# Designing an antibody Fv against an archaeal lipoate–protein ligase

Target, an archaeal lipoate–protein ligase or one domain of it: MTRSGSVKVPDGKLVEVTLTGDERIESARVTGDFFLEPPEARAELEAALEGKPLDVDREALVEAIEAVDAQFIGFDADHLAEATMEAIA

Starting Fv, with heavy (H:) and light (L:) chains each numbered sequentially: VH: QVQLQQSGPELVRPGVSVKISCKGSGYTFTIPSMHWVKQSHAKSLEWIGVFYPFTGTTNYNQKFKGRATMTVDKSSSTAYMELARLTSEDSAIYYCARIVVFSPGRRALVYWGQGTSVTVSS VL: DIVLTQSPASLAVSLGQRATISCRASESLSLFGFDFLNWFQQKPGQPPKLLISAASHRVSGVPARFIGSGSGTDFSLNIHPVEEDDTAMYFCQQNVDETFTFGGGTKLEIK

Co-folded model of the target and the binder:
């Protein structure tokens, strides 16, 4: 089952999360018109979401995203966590 | 409850190597970068380098390149730093430290191990 | 390499007064409109503890009396009012590039 959520950041970028899984996030895809530095960090960002239980709270998502050693230009960890929570809902 | 637990003190002779461990817990070990920092008796701090567990890549401070080797064992969530050809100048406390990126521009070494004292004596 | 020069190297301040620590970078620490300068506190026998990120952003749990300011190449940490618990070494640190560079440190004592 595919789930999705998105956030349009005020004065920023669109961030969209598409994920699959029944009890846990089995796969996640993060897309949008933002910029990552370095660009290779997209896979790491997606891996930070994968494996989380679908009843994960927002704070745990923020912590996982903040562990990715990259700059997310156009959004921050809180925005991505919000999009992810919407996708799970 | 992110924790970094380092191996105990080392007393070694000049010319040998030392290998320090740093076991991470309370987080997904393979995501954040792991850094190593030297603190000499003069209290100065020197960055040794970074290991990126997700990609297996490294970047070293030029002062330590060729002498320091950083590795990880993902199955035990343990990072290692080996320093070769030790001299008395290498007597110091060595820390592992884990990155956090709170937001653009707010990138910092937030979680630190307790430190490993290395004494090089003749 | 980017060099960070802290001053003073040692500072004694009366309880309740203001302590000011300066950090000057040999190159601009600004990138994407942000200043990649952190401040750490270190007490004897402990690892460094992050106080301030991005020049001016206090980390959660750090008292409001710690104020970071500055941009580009000139930065300061102000502590006001100074309390006895503030006796420590203080370091600035940059990570605008892939390397990390620390300032030489400032020892703060409460007299």
């Amino acid at each position: 089952m595919t789930r999705s959520g998105s956030v349009k950041v005020p004065d920023g970028k669109l961030v969209e999360v598409t994920l699959t899984g029944d009890e846990r996030i089995e796969s996640a895809r993060v897309t949008g018109d933002f910029f990552l530095e370095p660009p290779e960090a997209r896979a790491e960002l997606e891996a930070a979401l994968e494996g989380k239980p679908l009843d994960v709270d927002r704070e745990a998502l923020v912590e996982a995203i903040e562990a990715v050693d990259a700059q997310f230009i156009g959004f921050d960890a809180d925005h991505l966590a919000e999009a992810t929570m919407e996708a799970i809902a | 409850q992110v924790q970094l637990q380092q191996s105990g003190p080392e007393l070694v002779r000049p010319g040998v190597s030392v290998k320090i461990s740093c076991k991470g817990s309370g987080y997904t070990f393979t995501i954040p970068s792991m850094h190593w920092v030297k603190q000499s008796h003069a209290k100065s701090l020197e960055w040794i380098g970074v290991f990126y567990p997700f990609t297996g890549t490294t970047n070293y401070n030029q002062k330590f390149k060729g002498r320091a080797t950083m590795t990880v064992d993902k199955s035990s969530s343990t990072a290692y730093m080996e320093l070769a050809r030790l001299t008395s100048e290498d007597s110091a406390i060595y820390y592992c430290a884990r990155i956090v990126v709170f937001s653009p521009g707010r990138r910092a070494l937030v979680y630190w191990g307790q430190g490993t004292s290395v004494t090089v004596s003749s | 390499d980017i060099v960070l020069t802290q001053s003073p190297a040692s500072l004694a301040v009366s309880l309740g007064q203001r302590a000011t620590i300066s950090c000057r970078a040999s190159e601009s620490l600004s990138l994407f409109g942000f200043d990649f300068l952190n401040w750490f506190q270190q007490k004897p026998g402990q690892p460094p503890k992050l106080l301030i990120s991005a020049a001016s952003h206090r980390v959660s749990g750090v008292p409001a009396r710690f104020i970071g300011s500055g941009s580009g190449t000139d930065f300061s940490l102000n502590i006001h009012p100074v309390e006895e618990d503030d006796t420590a070494m203080y370091f600035c640190q940059q990570n605008v590039d892939e390397t990390f560079t620390f300032g030489g440190g400032t020892k703060l004592e409460i007299k």

All structures and binding outcomes here are computed predictions, and none comes from an assay.

## Mutant 1

Problem: With the starting Fv as the reference, what does H:I31→N in CDR-H1 do?

Solution: It is predicted to impair binding severely. The isoleucine rests against E44, A47, A48, A67 and V68 of the target (whose residues carry no prefix). With asparagine, the Fv cannot be placed reliably, probably because a polar amide suits this largely nonpolar patch poorly.

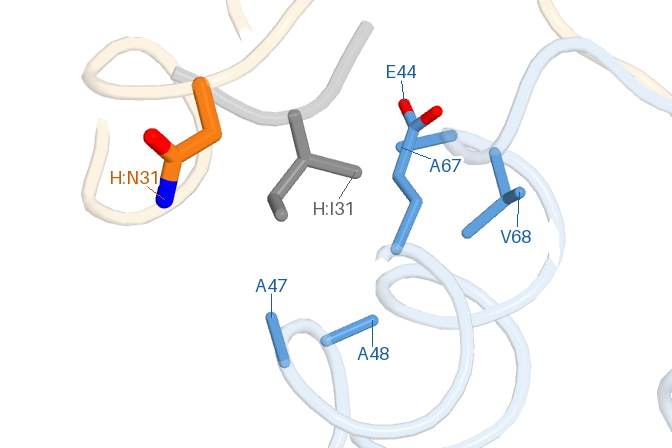
H:I31→N overlaid on the reference pose near E44, A47, A48, A67 and V68, with the old side chain gray, the new one orange and target residues blue. Only one of the repeated predictions is pictured each time, with dashes for its possible hydrogen bonds; the text goes by what most predictions agree on, which may be fewer bonds.

## Mutant 2

Problem: How does H:F54→W in CDR-H2 fare together with H:F102→Y in CDR-H3?

Solution: The pair ranks far lower. H:F54 lies against helical A43, E44 and A47, whereas tryptophan keeps only E44, which H:I31 now loses. Position H:102 stays peripheral, grazing E66 before and also D76 and A77 after. The larger ring at H:54 may fit the helix badly, though neither swap is tested alone.

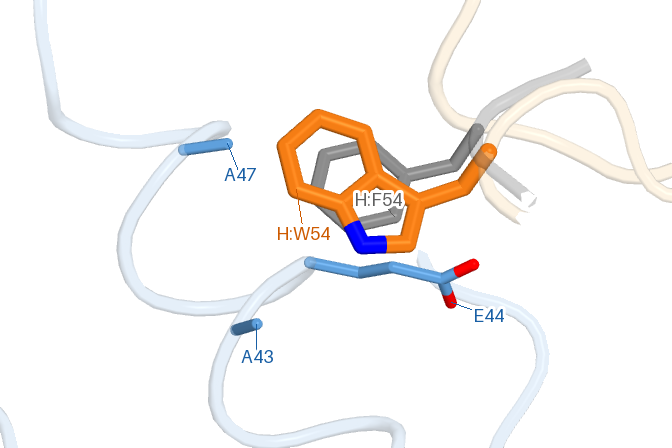
H:F54→W beside A43, E44 and A47.

## Mutant 3

Problem: What follows from H:F102→V combined with L:F32→I in CDR-L1?

Solution: Predicted binding is much impaired. In the reference, L:F32 leans on I73 in a target strand and H:F102 only brushes E66. The mutant has no dependable pose. Losing aromatic surface against I73 could matter, but either swap may be responsible.

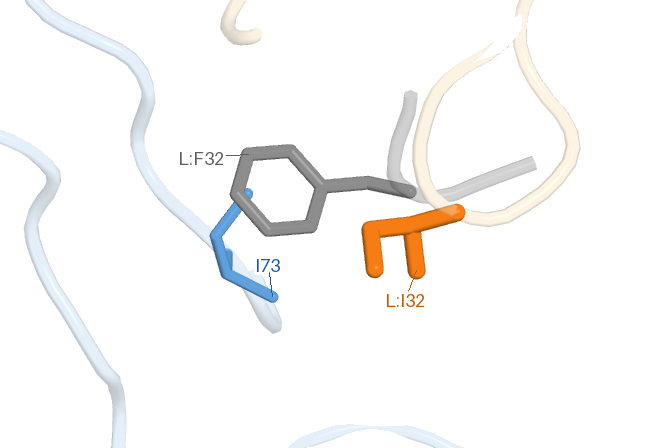
L:F32→I overlaid on the reference pose beside I73.

## Mutant 4

Problem: What is the effect of H:S33→A in CDR-H1?

Solution: This mutant ranks far below the reference. The serine sits against D69, in a target loop, and hydrogen-bonds to it. Alanine lacks only the hydroxyl, yet the pose becomes uncertain, suggesting that this bond helps anchor the complex.

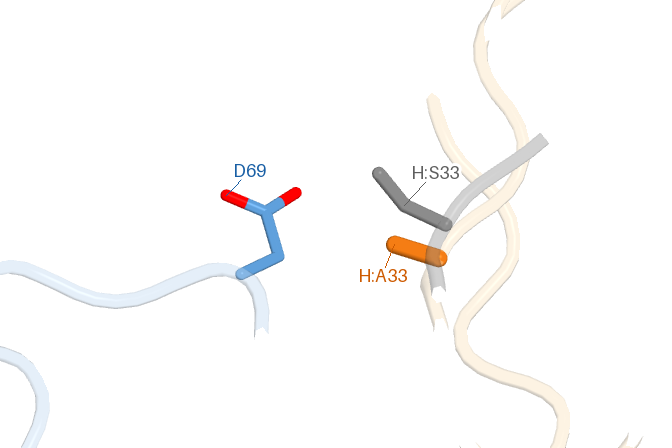
H:S33→A beside D69.

## Mutant 5

Problem: How does H:P32→G change CDR-H1?

Solution: The swap is predicted to improve binding. Proline's contact with A67 gives way to a backbone hydrogen bond from glycine to E44. H:I31 loses E44, while H:P104 settles against D76. Removing proline's ring frees a backbone NH and loosens the loop, which may let it seat better. This mutant becomes the reference.

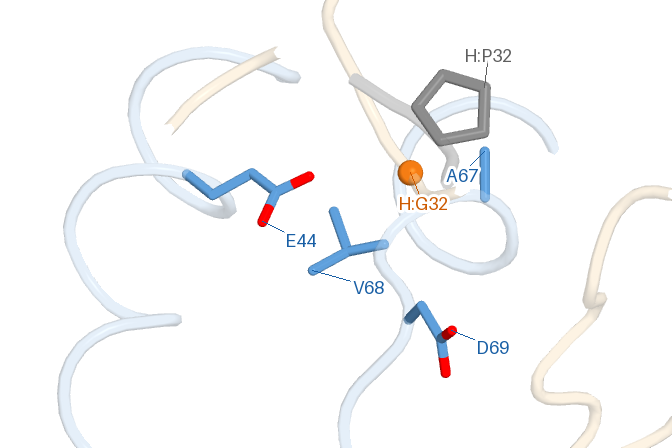
H:P32→G near E44, A67, V68 and D69.

## Mutant 6

Problem: What happens with H:G32→E and H:S33→D together?

Solution: They rank much lower. The reference bonds to E44 through H:G32 and to D69 through H:S33, but no credible pose emerges for the mutant. Both swaps put negative charge near an acidic target residue, so repulsion is a likely cause.

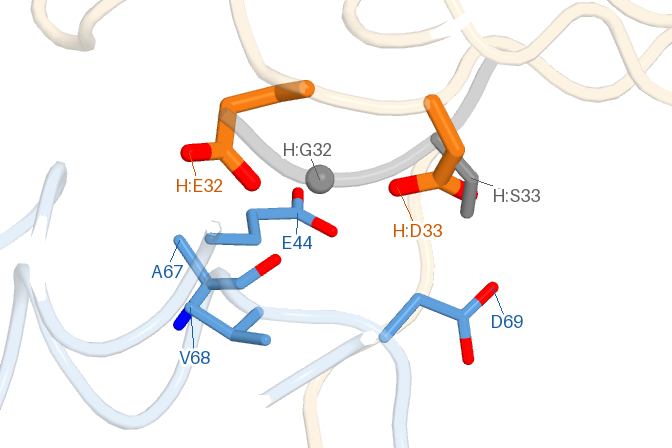
H:G32→E and H:S33→D overlaid on the reference pose near E44, A67, V68 and D69.

## Mutant 7

Problem: What does L:F36→Y in CDR-L1 do?

Solution: The ranking is essentially unchanged. Tyrosine keeps phenylalanine's packing against Q71 and adds a hydrogen bond to it, which may merely replace bonds to water. The reference keeps L:F36.

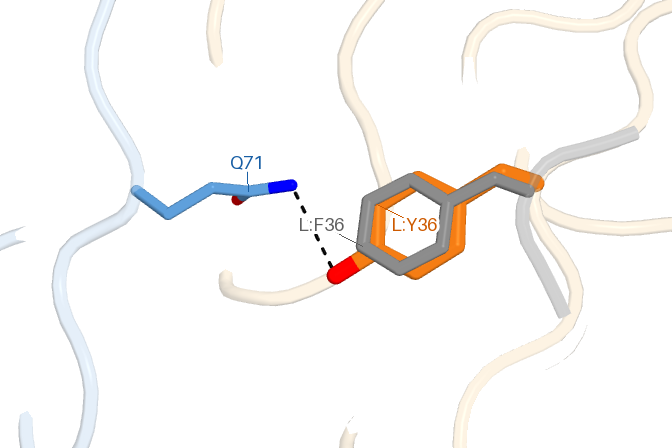
L:F36→Y beside Q71.

## Mutant 8

Problem: How does H:R107→L in CDR-H3 fare?

Solution: It is predicted to impair binding greatly. Arginine forms a salt bridge with D69, which leucine cannot make, and the Fv no longer docks convincingly. Enclosed by binder residues, D69 probably needs a compensating positive charge.

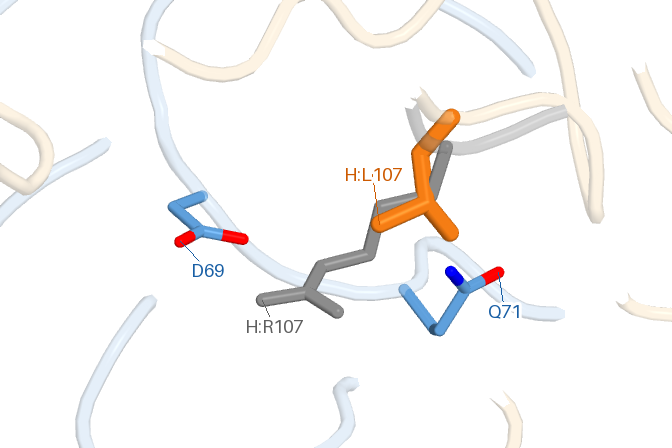
H:R107→L overlaid on the reference pose near D69 and Q71.

## Mutant 9

Problem: What comes of H:S103→L in CDR-H3?

Solution: The mutant ranks lower. Serine only skims D76 in a target loop, while leucine presses against it. More contact need not help: a bulky hydrocarbon may crowd the loop or shield the carboxylate from water.

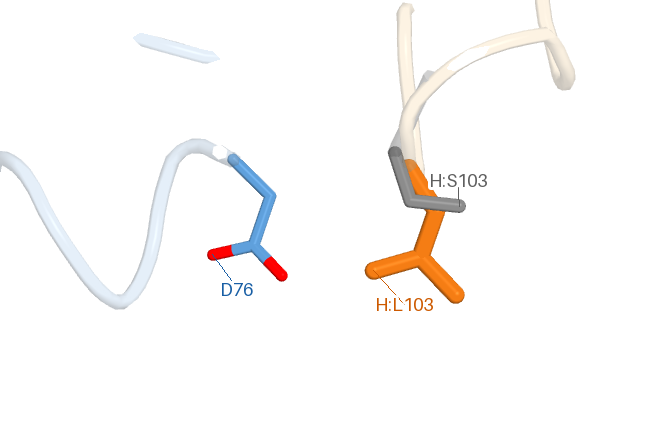
H:S103→L beside D76.

## Mutant 10

Problem: What is the effect of H:I31→D?

Solution: Predicted binding is sharply impaired. Isoleucine covers A47, A48, A67 and V68 in the current reference, and with aspartate the placement is unreliable. As with asparagine, a polar group seems ill suited to this patch, and burying a charge would be costlier still.

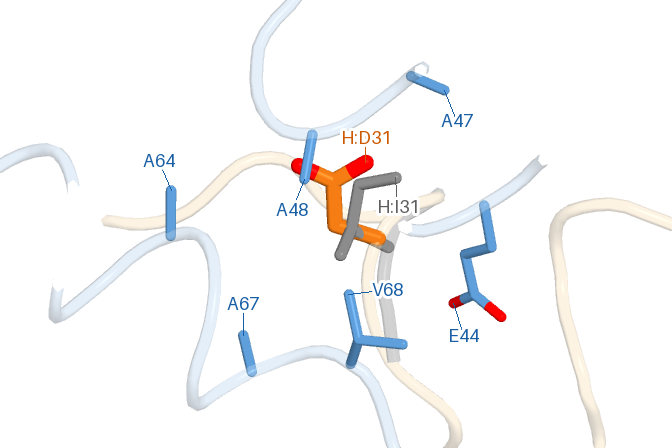
H:I31→D overlaid on the reference pose near E44, A47, A48, A67 and V68.

## Mutant 11

Problem: How do H:I31→K and H:F54→R perform together?

Solution: The combination ranks far lower. Both original side chains lie on the alanine-rich helix, sharing A47, and the mutant finds no trustworthy pose. Although E44 is close, positive charge apparently cannot replace hydrophobic packing here. The share of each swap is unknown.

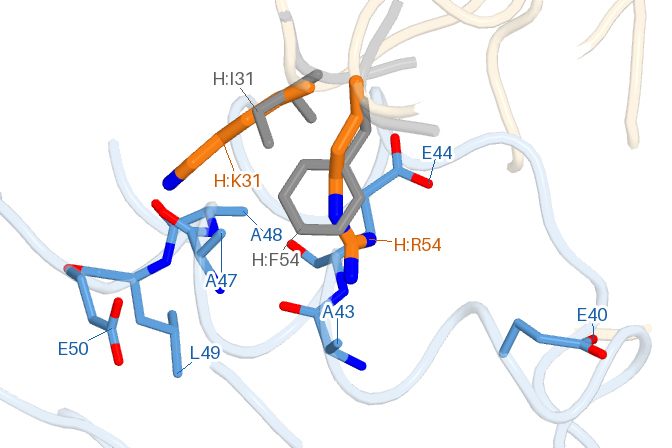
H:I31→K and H:F54→R overlaid on the reference pose near A43, E44, A47 and A48.

## Mutant 12

Problem: What does H:G32→M do?

Solution: It ranks about level with the reference. Methionine trades the backbone bond to E44 for packing against A67, and the pose shifts. H:I31 leaves A47, A48 and V68 for E63, H:T28 hydrogen-bonds to E63, and H:Y52 reaches E44. These gains seem to offset the losses, so glycine's bond is not indispensable. The reference keeps H:G32.

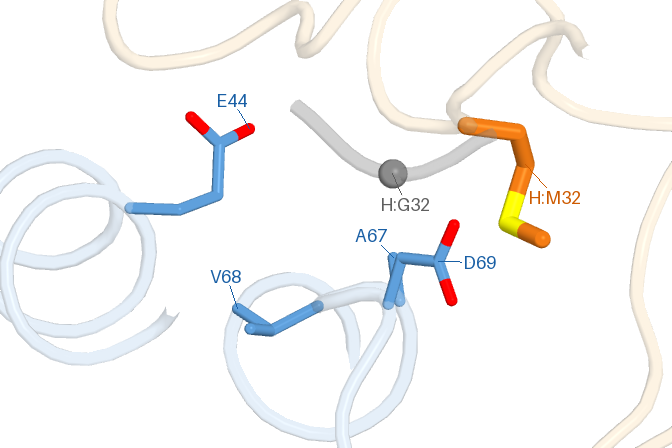
H:G32→M near E44, A67, V68 and D69.

## Mutant 13

Problem: What follows from pairing H:I31→L with H:S33→H?

Solution: The pair is predicted to impair binding heavily. No well-defined pose replaces the one in which H:I31 covers the nonpolar patch and H:S33 bonds to D69. Histidine may be too large for serine's place, or leucine may branch in the wrong spot; this mutant cannot separate the two.

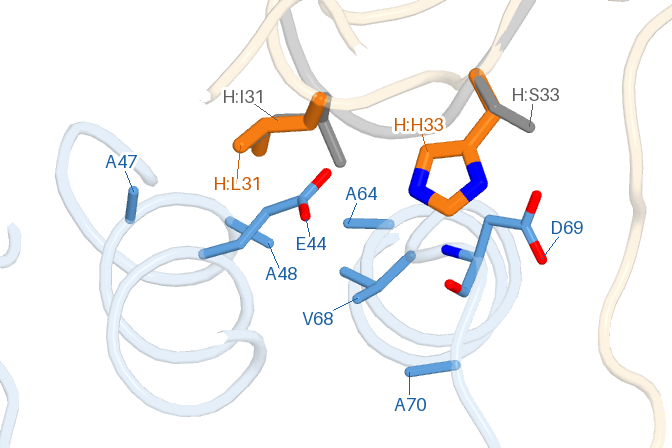
H:I31→L and H:S33→H overlaid on the reference pose near A47, A48, V68 and D69.

## Mutant 14

Problem: How do H:V101→N and H:F102→R change CDR-H3?

Solution: Together they rank higher. Asparagine retains valine's backbone hydrogen bond with E66, adds bonds to the backbone of V68 and A70, and contacts F72. Where phenylalanine only grazed E66 and D76, arginine forms salt bridges with E66 and D78, lies against V62 and bonds backbone to backbone with A77. H:S103 now packs against D76 instead of H:P104, and H:G105 loses its backbone bond to Q71.

Satisfying backbone groups and pairing with acidic side chains plausibly explains the gain, though neither swap can be credited alone. Both enter the reference.

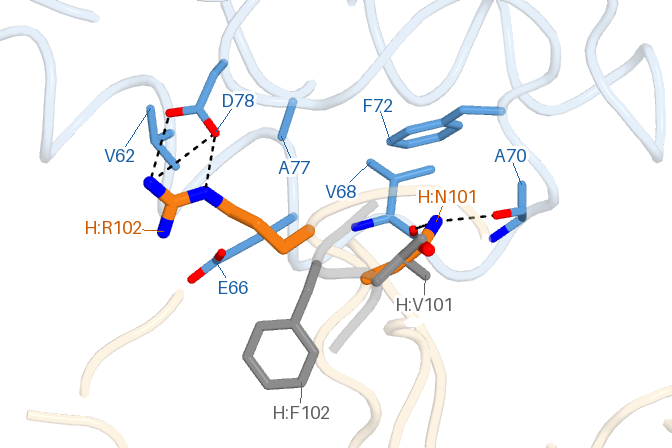
H:V101→N and H:F102→R among V62, E66, V68, A70, F72, A77 and D78.

## Mutant 15

Problem: What does L:F36→Y do in this new reference?

Solution: Again, predicted binding hardly changes. This time tyrosine makes only glancing contact with Q71, without a hydrogen bond. The hydroxyl appears to add little in either setting, and L:F36 stays.

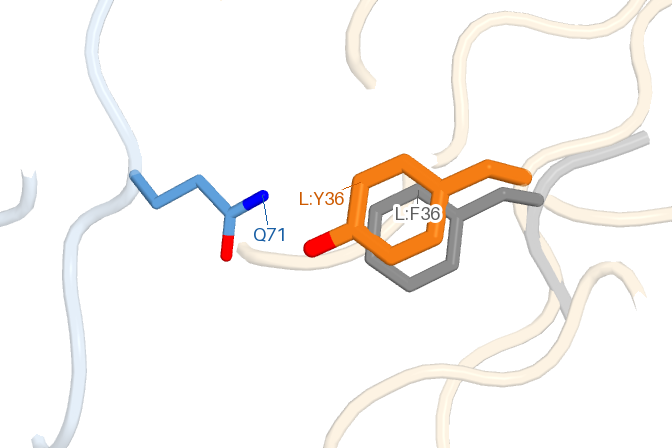
L:F36→Y next to Q71.

## Mutant 16

Problem: What is the effect of H:S103→G?

Solution: It is predicted to improve binding. Serine packs against D76, whereas glycine just brushes F72, F75 and D76. The gains appear in its neighbors: H:N101 and H:R102 close in on E66, and H:P104 regains D76. Given leucine's earlier result, a small, flexible residue probably lets the loop settle best. This mutant becomes the reference.

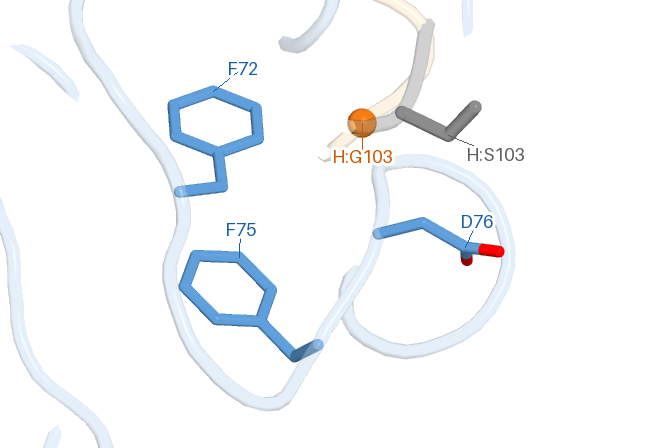
H:S103→G near F72, F75 and D76.

## Mutant 17

Problem: How does H:R107→K fare with L:L37→M in CDR-L1?

Solution: The ranking stays about the same. Lysine preserves the salt bridge with D69, and neither residue at L:37 touches the target consistently. H:I31 loses A67, H:R102 loses its packing against E66, and L:N95 loses a backbone bond to Q71, at no evident cost. Set beside leucine, lysine suggests that positive charge is what counts at H:107. Neither swap is kept.

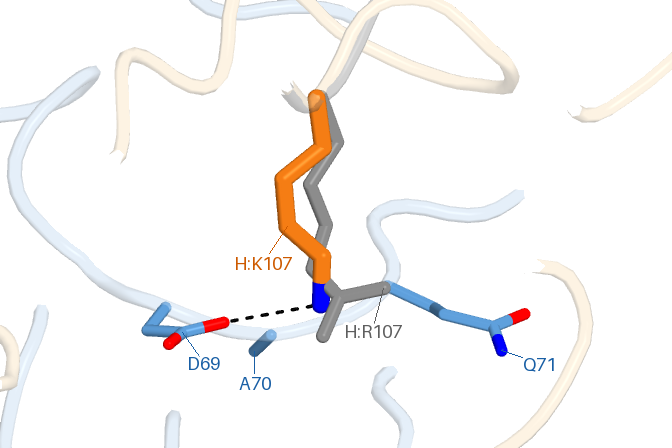
H:R107→K near D69, A70 and Q71.

## The resulting design

Mutant 16 is the best overall and ranks far higher than the start, with a confidently predicted interface. It carries H:P32→G, H:V101→N, H:F102→R and H:S103→G.

Its sequence: VH: QVQLQQSGPELVRPGVSVKISCKGSGYTFTIGSMHWVKQSHAKSLEWIGVFYPFTGTTNYNQKFKGRATMTVDKSSSTAYMELARLTSEDSAIYYCARIVNRGPGRRALVYWGQGTSVTVSS VL: DIVLTQSPASLAVSLGQRATISCRASESLSLFGFDFLNWFQQKPGQPPKLLISAASHRVSGVPARFIGSGSGTDFSLNIHPVEEDDTAMYFCQQNVDETFTFGGGTKLEIK

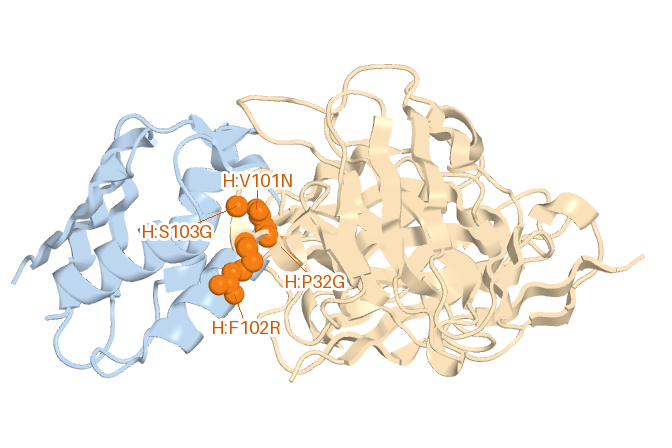
The final complex, with the target pale blue, the binder pale orange and side chains that differ from the start as orange spheres.

## What this target wants

The predictions favor a polar network around target D69: a small hydrogen-bond donor at H:S33 and a positive charge at H:107, supported by a hydrogen bond from H:H35 and packing from H:Y52 and H:I99. The alanine-rich surface at A43, A47, A48 and A67 favors hydrophobic side chains, namely H:I31 and H:F54. At H:32, glycine outranks proline, and methionine does about as well as glycine.

In CDR-H3, the favored pairing is H:N101, bonding to the target backbone, with H:R102, reaching E66 and D78. Glycine follows at H:103. The light chain sets the aromatic rings of L:F32 and L:F36 against I73 and Q71.

The predictions argue against polar or charged residues at H:31, against leaving D69 without its hydroxyl or cationic partner, and against bulk at H:103. On the weaker evidence of paired swaps, they also disfavor acidic residues at H:32 and H:33 and replacing H:F54 or L:F32.